# Nanobody mutations at the surface of HPr

The target is HPr, a small bacterial phosphocarrier protein.

Target sequence: MQQKKAKKAKGSFKVKNEKGLHTRPSTELVKCSSTFNSRIHLYYRNYTVNAKSLLGILMLAAGRGAKIRIEAIGEDAMAAIDSILDLANNKFNIKY

The binder is a nanobody (VHH) of 123 residues.

Starting sequence: QLQLQESGPGLVKPSETLSLTCTVSGGSVSSRGSEYGWIRQPPGKGLEWIGDINSSGITNYNPSLENRVTISVDTSKNQFSLKLSSVTAADTAVYYCARAHLDKRTGDASFVRGQGTLVTVSS

In silico complex, binder last:
Amino acid sequence: MQQKKAKKAKGSFKVKNEKGLHTRPSTELVKCSSTFNSRIHLYYRNYTVNAKSLLGILMLAAGRGAKIRIEAIGEDAMAAIDSILDLANNKFNIKY
Amino acid sequence: QLQLQESGPGLVKPSETLSLTCTVSGGSVSSRGSEYGWIRQPPGKGLEWIGDINSSGITNYNPSLENRVTISVDTSKNQFSLKLSSVTAADTAVYYCARAHLDKRTGDASFVRGQGTLVTVSS
């Protein structure tokens, strides 16, 4: 069986939601992140959290304008980054 | 109503293992849609996520701590625990246990945190 190298992808987004990454956007982020097999981490200031952990994301307390860096490692890493960036650009499907 | 209470020693010597237990009341530590975990606040700093465990036993740890952290569940006592090995003064903080719950039917999420317990690492 051929071994495939783990892919690594990176990105960043700025939180557009007026109330920041409160519970609704955080839920959408977890749901998106959880559809991928890659390990996905979010970085904000000096904090690192797993993007698949609702508790972790809520603890970032990221407000509007916060710049969040993302790293994904796995076979679907690029797809994960692309999907999360698109979701964030659409304010996590939150119209307010 | 669900409540969380931390317990454990308030003083730990350098190089030893910090060990805390969180007792869950008014709810089950194994309930679906729930994550139970630990956060801490060092003096004069913001909150830091340590890690959590879900109802399937899957753990997620802060990468900066993952080689020193173990989170486990004791369902018979309705408790979950933190072990942090090889502590130094930098591990002095108020430690909180916490629960995040996502109701997939409604999309509602909730967060509950204990009162916190100060753990000092000192000779």

The site on HPr spans helical residues (T23, R24, T27, K31, L54, L55, G56, L58, M59), strand residues (R39, H41, Y47 to N50) and the loop residues K52 and S53. Numbering is sequential along each chain and follows no antibody scheme.

Every structure and binding effect here is a computer prediction, not a measurement. Each step mutates the nanobody and is compared with the reference, the best design so far.

## Step 1: G37A

G37 in CDR1 only grazes HPr L55. What does adding a methyl group do?

Result: G37A is predicted to be damaging, and the starting design remains the reference. The variant cannot be placed reliably on HPr, perhaps because this position has no room for a side chain.

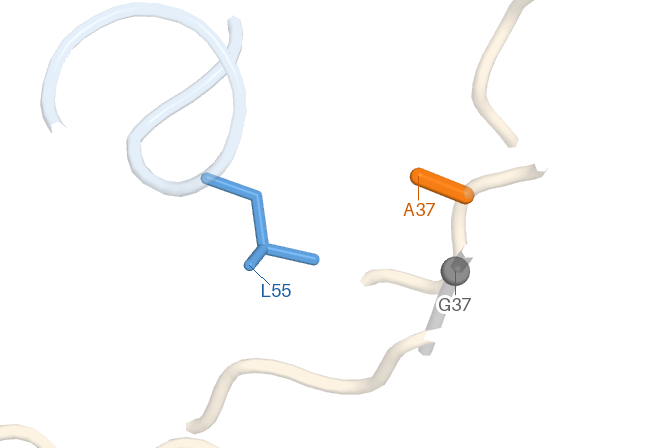
G37A beside HPr L55, with the old residue in gray, the new one in orange and the target in blue. Only one of the repeated predictions is pictured each time, with dashes for its possible hydrogen bonds; some don't hold up in repeat predictions, and the text doesn't count them.

## Step 2: Y36W

Y36 in CDR1 has no stable contact with HPr. Does a larger aromatic ring matter?

Result: Y36W scores above the reference and is carried forward. Tryptophan makes no stable contact either, but nanobody E66 gains a salt bridge to HPr R39. The benefit is probably indirect, possibly through packing within the nanobody.

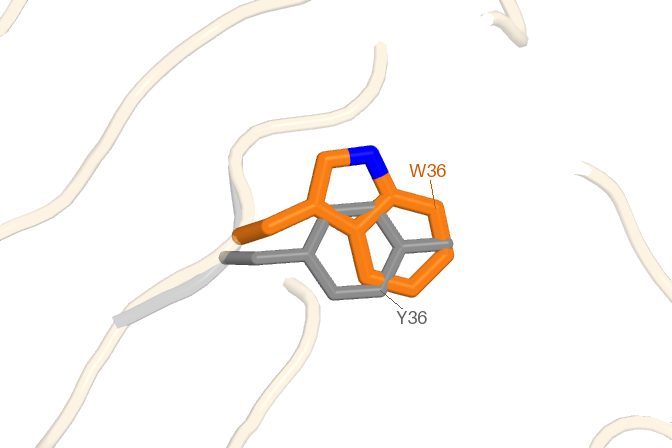
Y36W, with no target residue near enough to be drawn.

## Step 3: A109T

A109 in CDR3 rests against HPr T23. How does a branched, polar threonine fare?

Result: This is a predicted loss, so alanine stays. Threonine still meets HPr T23, but the salt bridge from nanobody D108 to HPr R24 disappears, suggesting a shift in the loop.

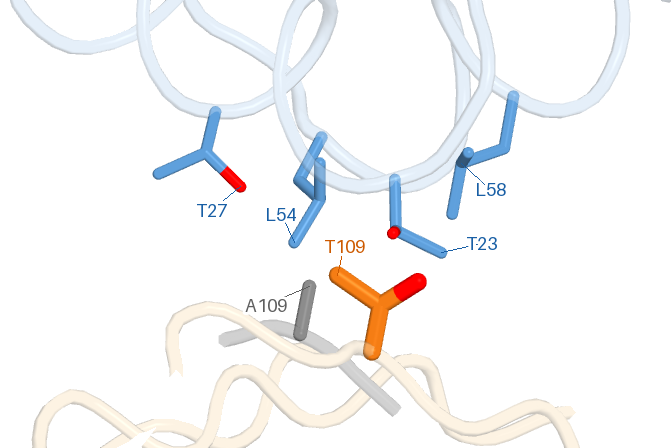
A109T with HPr T23, T27, L54 and L58.

## Step 4: D52T

D52 in CDR2 hydrogen-bonds to HPr S53 and lies against L55. What happens with threonine?

Result: D52T scores below the reference. The contact with HPr L55 survives, but the hydrogen bond does not. Although nanobody E35 now bonds to HPr S53, nearby packing is lost, so the aspartate carboxylate seems the better partner for that serine.

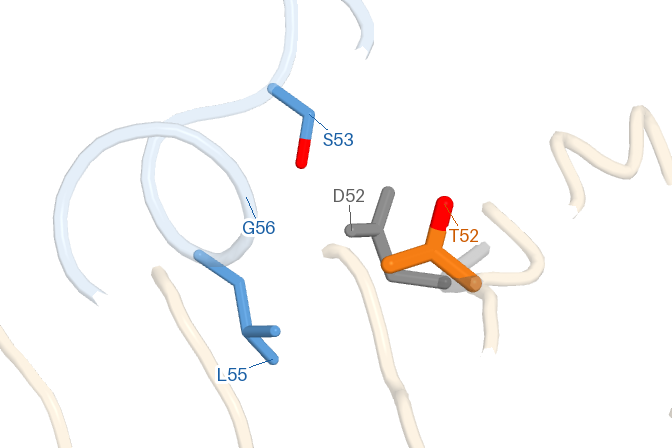
D52T with HPr S53, L55 and G56.

## Step 5: A100Y/D108L

In CDR3, A100 sits against HPr L54 and L55, while D108 pairs with HPr R24. What follows from enlarging the first and making the second hydrophobic?

Result: The pair is a large predicted loss, with no dependable model of the complex. Tyrosine may crowd the target's leucines, and leucine cannot form the salt bridge, but the two effects are not separated.

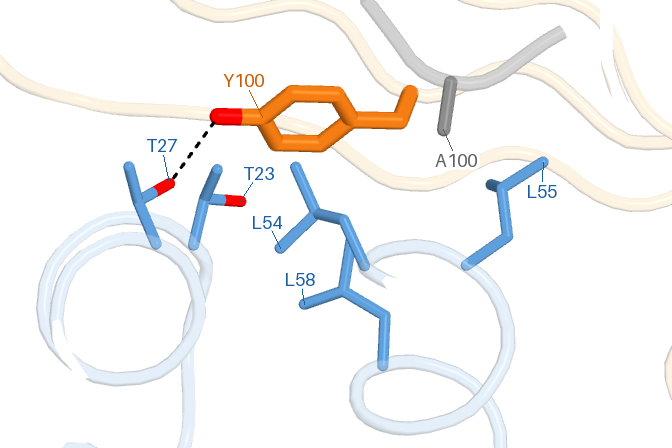
A100Y with HPr T23, T27, L54, L55 and L58.

## Step 6: A98V

A98 in CDR3 lightly touches HPr L55 in the reference. How does the bulkier valine compare?

Result: A98V is predicted to be damaging. Valine makes fuller contact with HPr L55, so the contacts do not explain the loss.

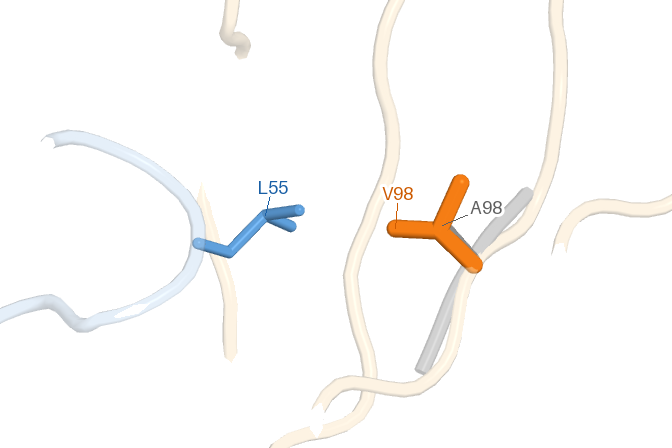
A98V beside HPr L55.

## Step 7: D108G/A109T

Nanobody D108 forms the salt bridge to HPr R24, and neighbouring A109 touches HPr T23. What if they become glycine and threonine?

Result: The variant scores below the reference. Glycine has no lasting contact, and threonine only brushes HPr T23, T27 and L54. The missing salt bridge is a plausible cause, though A109T is already unfavorable alone.

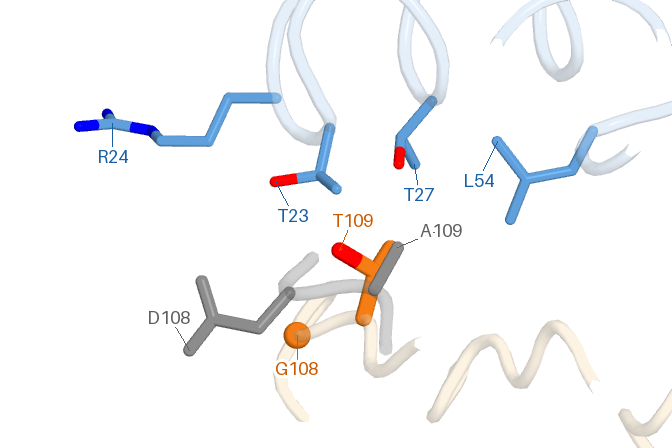
D108G/A109T with HPr T23, R24, T27 and L54.

## Step 8: E35P/N60S/A100D

E35 in CDR1 touches HPr S53 and L54 and hydrogen-bonds to the backbone of L54 and L55. N60 in CDR2 bonds to HPr N50 and touches S53, while nanobody A100 meets the two leucines. How do proline, serine and aspartate fare in their places?

Result: The variant scores far below the reference and has no reliable binding pose. Proline cannot supply glutamate's hydrogen bonds, and aspartate would put a charge against leucines, but no single mutation can be blamed.

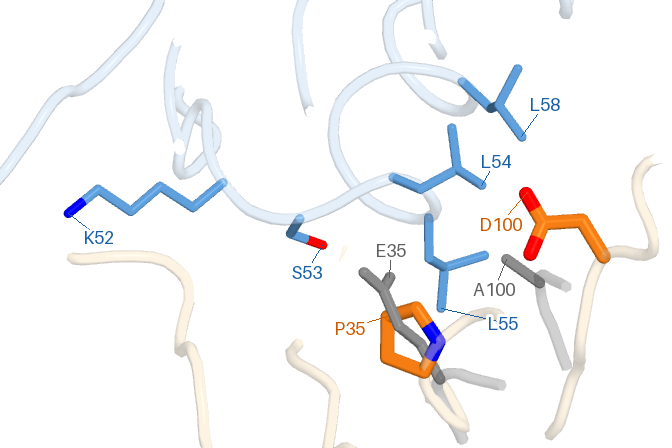
E35P and A100D laid onto the earlier design's pose, with HPr K52, S53, L54, L55 and L58.

## Step 9: E35N/N60Y

Nanobody E35 still bonds to the backbone of HPr L54 and L55, and nanobody N60 to HPr N50. What about a shorter, neutral asparagine at 35 and an aromatic ring at 60?

Result: The pair is a large predicted gain and becomes the reference. N35 has no persistent target contact, while Y60 lies across HPr N50, K52 and S53. Nanobody G46 also gains a backbone hydrogen bond to HPr Y47. The ring's broad packing may outweigh the lost bonds, although neither mutation is tested alone.

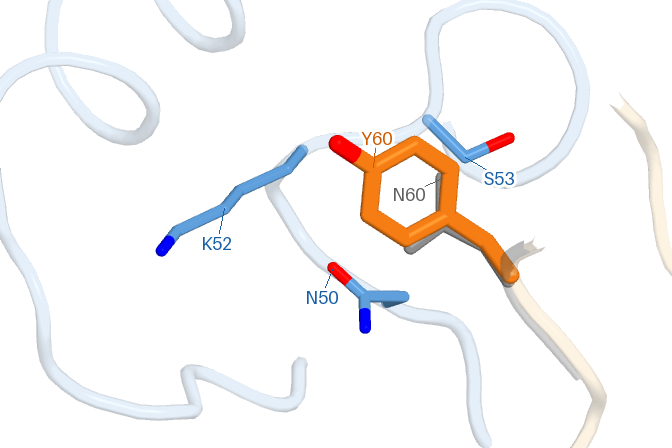
N60Y with HPr N50, K52 and S53.

## Step 10: L102T/A109S

In CDR3, L102 leans on HPr T27 and A109 on HPr T23. What do two hydroxyl-bearing side chains change?

Result: They are predicted to be tolerated, and the reference is unchanged. Serine keeps the HPr T23 contact and hydrogen-bonds to T27, while threonine only skims HPr T27 and L54. Nanobody E48 loses contact with HPr Y47. The new bond may offset the reduced packing.

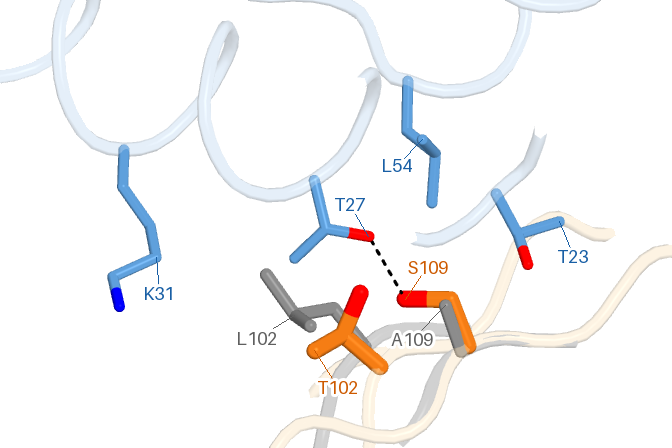
L102T/A109S with HPr T23, T27, K31 and L54.

## Step 11: Y60L/A109F

Nanobody Y60 covers HPr N50, K52 and S53, and nanobody A109 touches HPr T23. How do leucine and phenylalanine compare?

Result: The variant scores about level with the reference and is not kept. Leucine covers the same three residues, suggesting that this packing does not require a ring. Phenylalanine reaches HPr T23, L54 and L58, without a net gain for the pair.

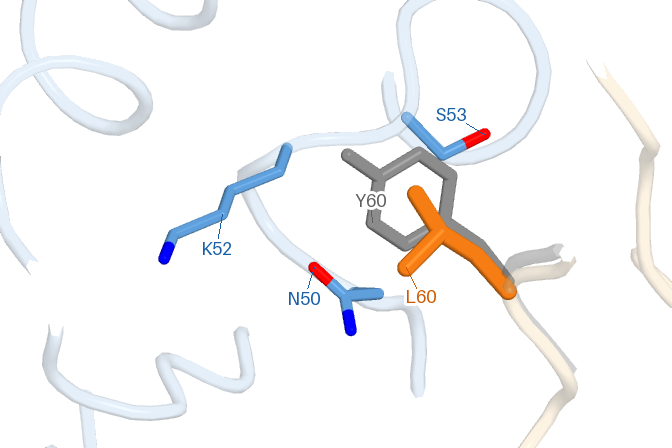
Y60L with HPr N50, K52 and S53.

## Step 12: F111L

F111 in CDR3 presses against HPr L55 and M59. What is the effect of a smaller hydrophobic residue?

Result: F111L is predicted to be tolerated, and the reference stays. Leucine makes only faint contact with both residues, while nanobody L47 now meets HPr M59, which may compensate.

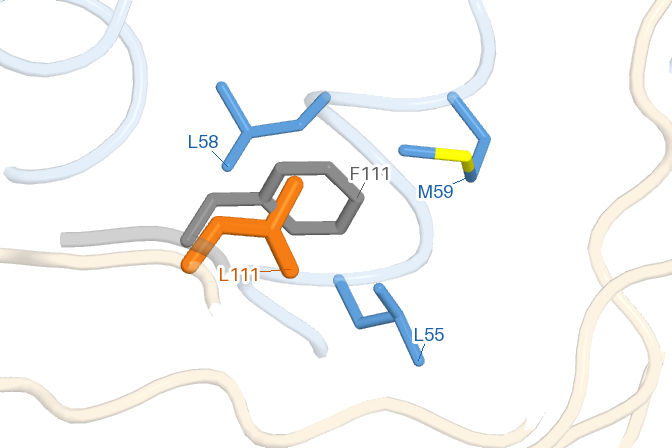
F111L with HPr L55, L58 and M59.

## Step 13: N35E/A109G/F111L

On the nanobody, N35 has no stable target contact, A109 touches HPr T23, and F111 meets HPr L55 and M59. What happens when glutamate returns and the other two shrink?

Result: The combination is predicted to be advantageous, and all three mutations enter the reference. E35 again hydrogen-bonds to the backbone of HPr L54 and L55. G109 and L111 touch the target only lightly, and two contacts with HPr Y47 disappear. The restored bonds are a likely contributor, though glycine may also help CDR3 settle.

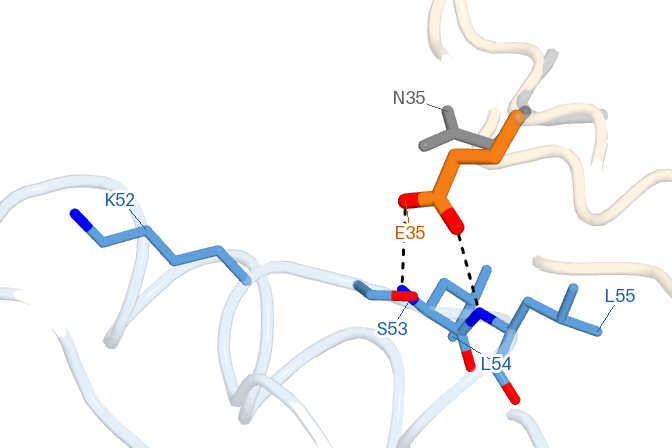
N35E with HPr K52, S53, L54 and L55.

## Step 14: Y60I/L102V

Nanobody Y60 spans HPr N50, K52 and S53, and nanobody L102 now touches HPr T27 and K31. How do two beta-branched residues perform?

Result: The pair scores below the reference. Isoleucine misses HPr K52, valine misses HPr K31, and nanobody G107 loses its backbone hydrogen bonds to HPr R24 and T27. Reduced reach at either position could be responsible.

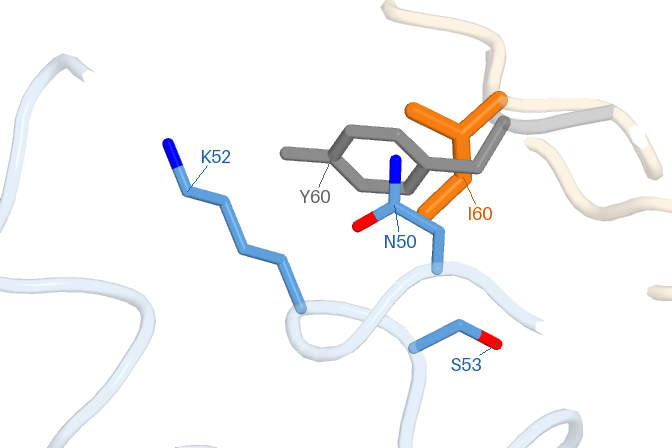
Y60I with HPr N50, K52 and S53.

## Step 15: G37A

Nanobody G37 still just grazes HPr L55. How does alanine fare in this changed background?

Result: The predicted loss is large, and glycine stays. Again no trustworthy pose emerges, which supports the idea that this position needs glycine's small size or backbone freedom.

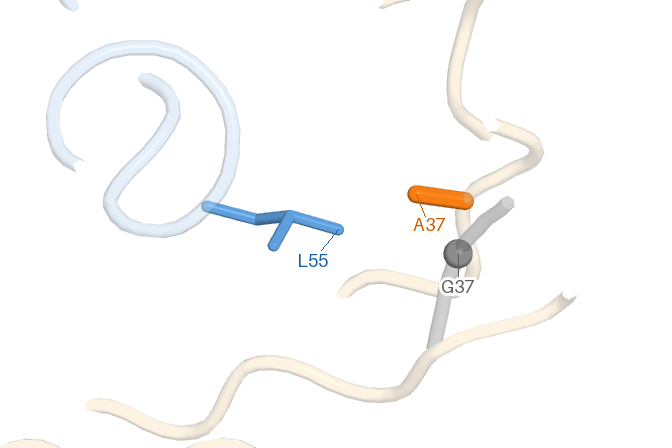
G37A next to HPr L55.

## Step 16: G109Y

G109 in CDR3 makes slight contact with HPr T23 and T27. What does a large aromatic side chain do here?

Result: G109Y is predicted to be damaging. Tyrosine packs against HPr T23, L54 and L58, but nanobody T106 and G107 lose their backbone hydrogen bonds to the target. The added packing appears to come at the cost of the loop's fit.

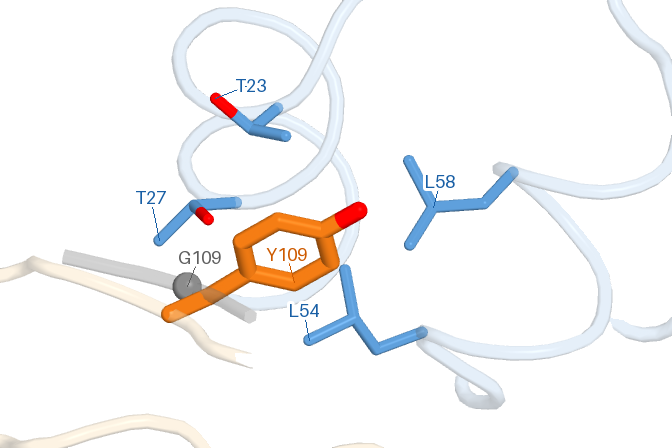
G109Y with HPr T23, T27, L54 and L58.

## The best design

The step 13 variant is best overall and scores far above the start, from which it differs by Y36W/N60Y/A109G/F111L. Its interface is predicted with confidence.

Final sequence: QLQLQESGPGLVKPSETLSLTCTVSGGSVSSRGSEWGWIRQPPGKGLEWIGDINSSGITYYNPSLENRVTISVDTSKNQFSLKLSSVTAADTAVYYCARAHLDKRTGDGSLVRGQGTLVTVSS

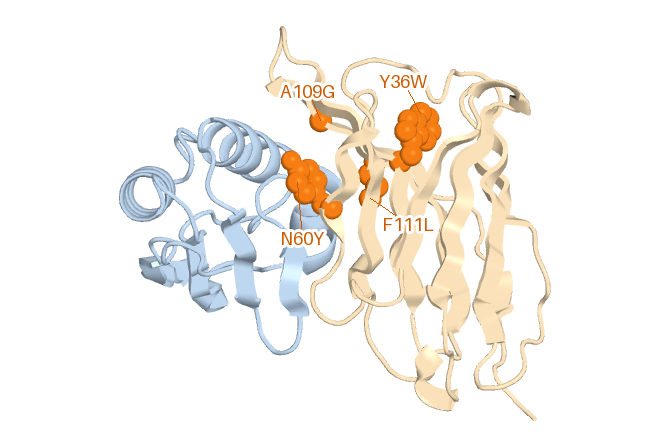
The final complex, with HPr in pale blue, the nanobody in pale orange and side chains that differ from the start as orange spheres.

## What does HPr want from a binder?

The predictions favor a close hydrophobic fit around HPr L54, L55 and M59. Nanobody framework residues I39, L47 and W49 supply the bulk, while G37, A98 and A100 stay small. At the edge of this patch, they favor two nanobody carboxylates: E35 for the backbone of HPr L54 and L55, and D52 for HPr S53.

At nanobody position 60, the favored designs carry tyrosine, or possibly leucine, reaching across HPr N50, K52 and S53. Tryptophan is preferred at 36 despite making no steady contact. In CDR3, they combine L102 against HPr T27 and K31, backbone hydrogen bonds from T106 and G107, and a salt bridge from D108 to HPr R24. Position 111 accepts phenylalanine or leucine.

The predictions argue against enlarging nanobody positions 37 and 98, placing threonine at 52, or putting threonine or tyrosine at 109. Bulk or charge at 100 also looks unfavorable, though it is seen only alongside other mutations.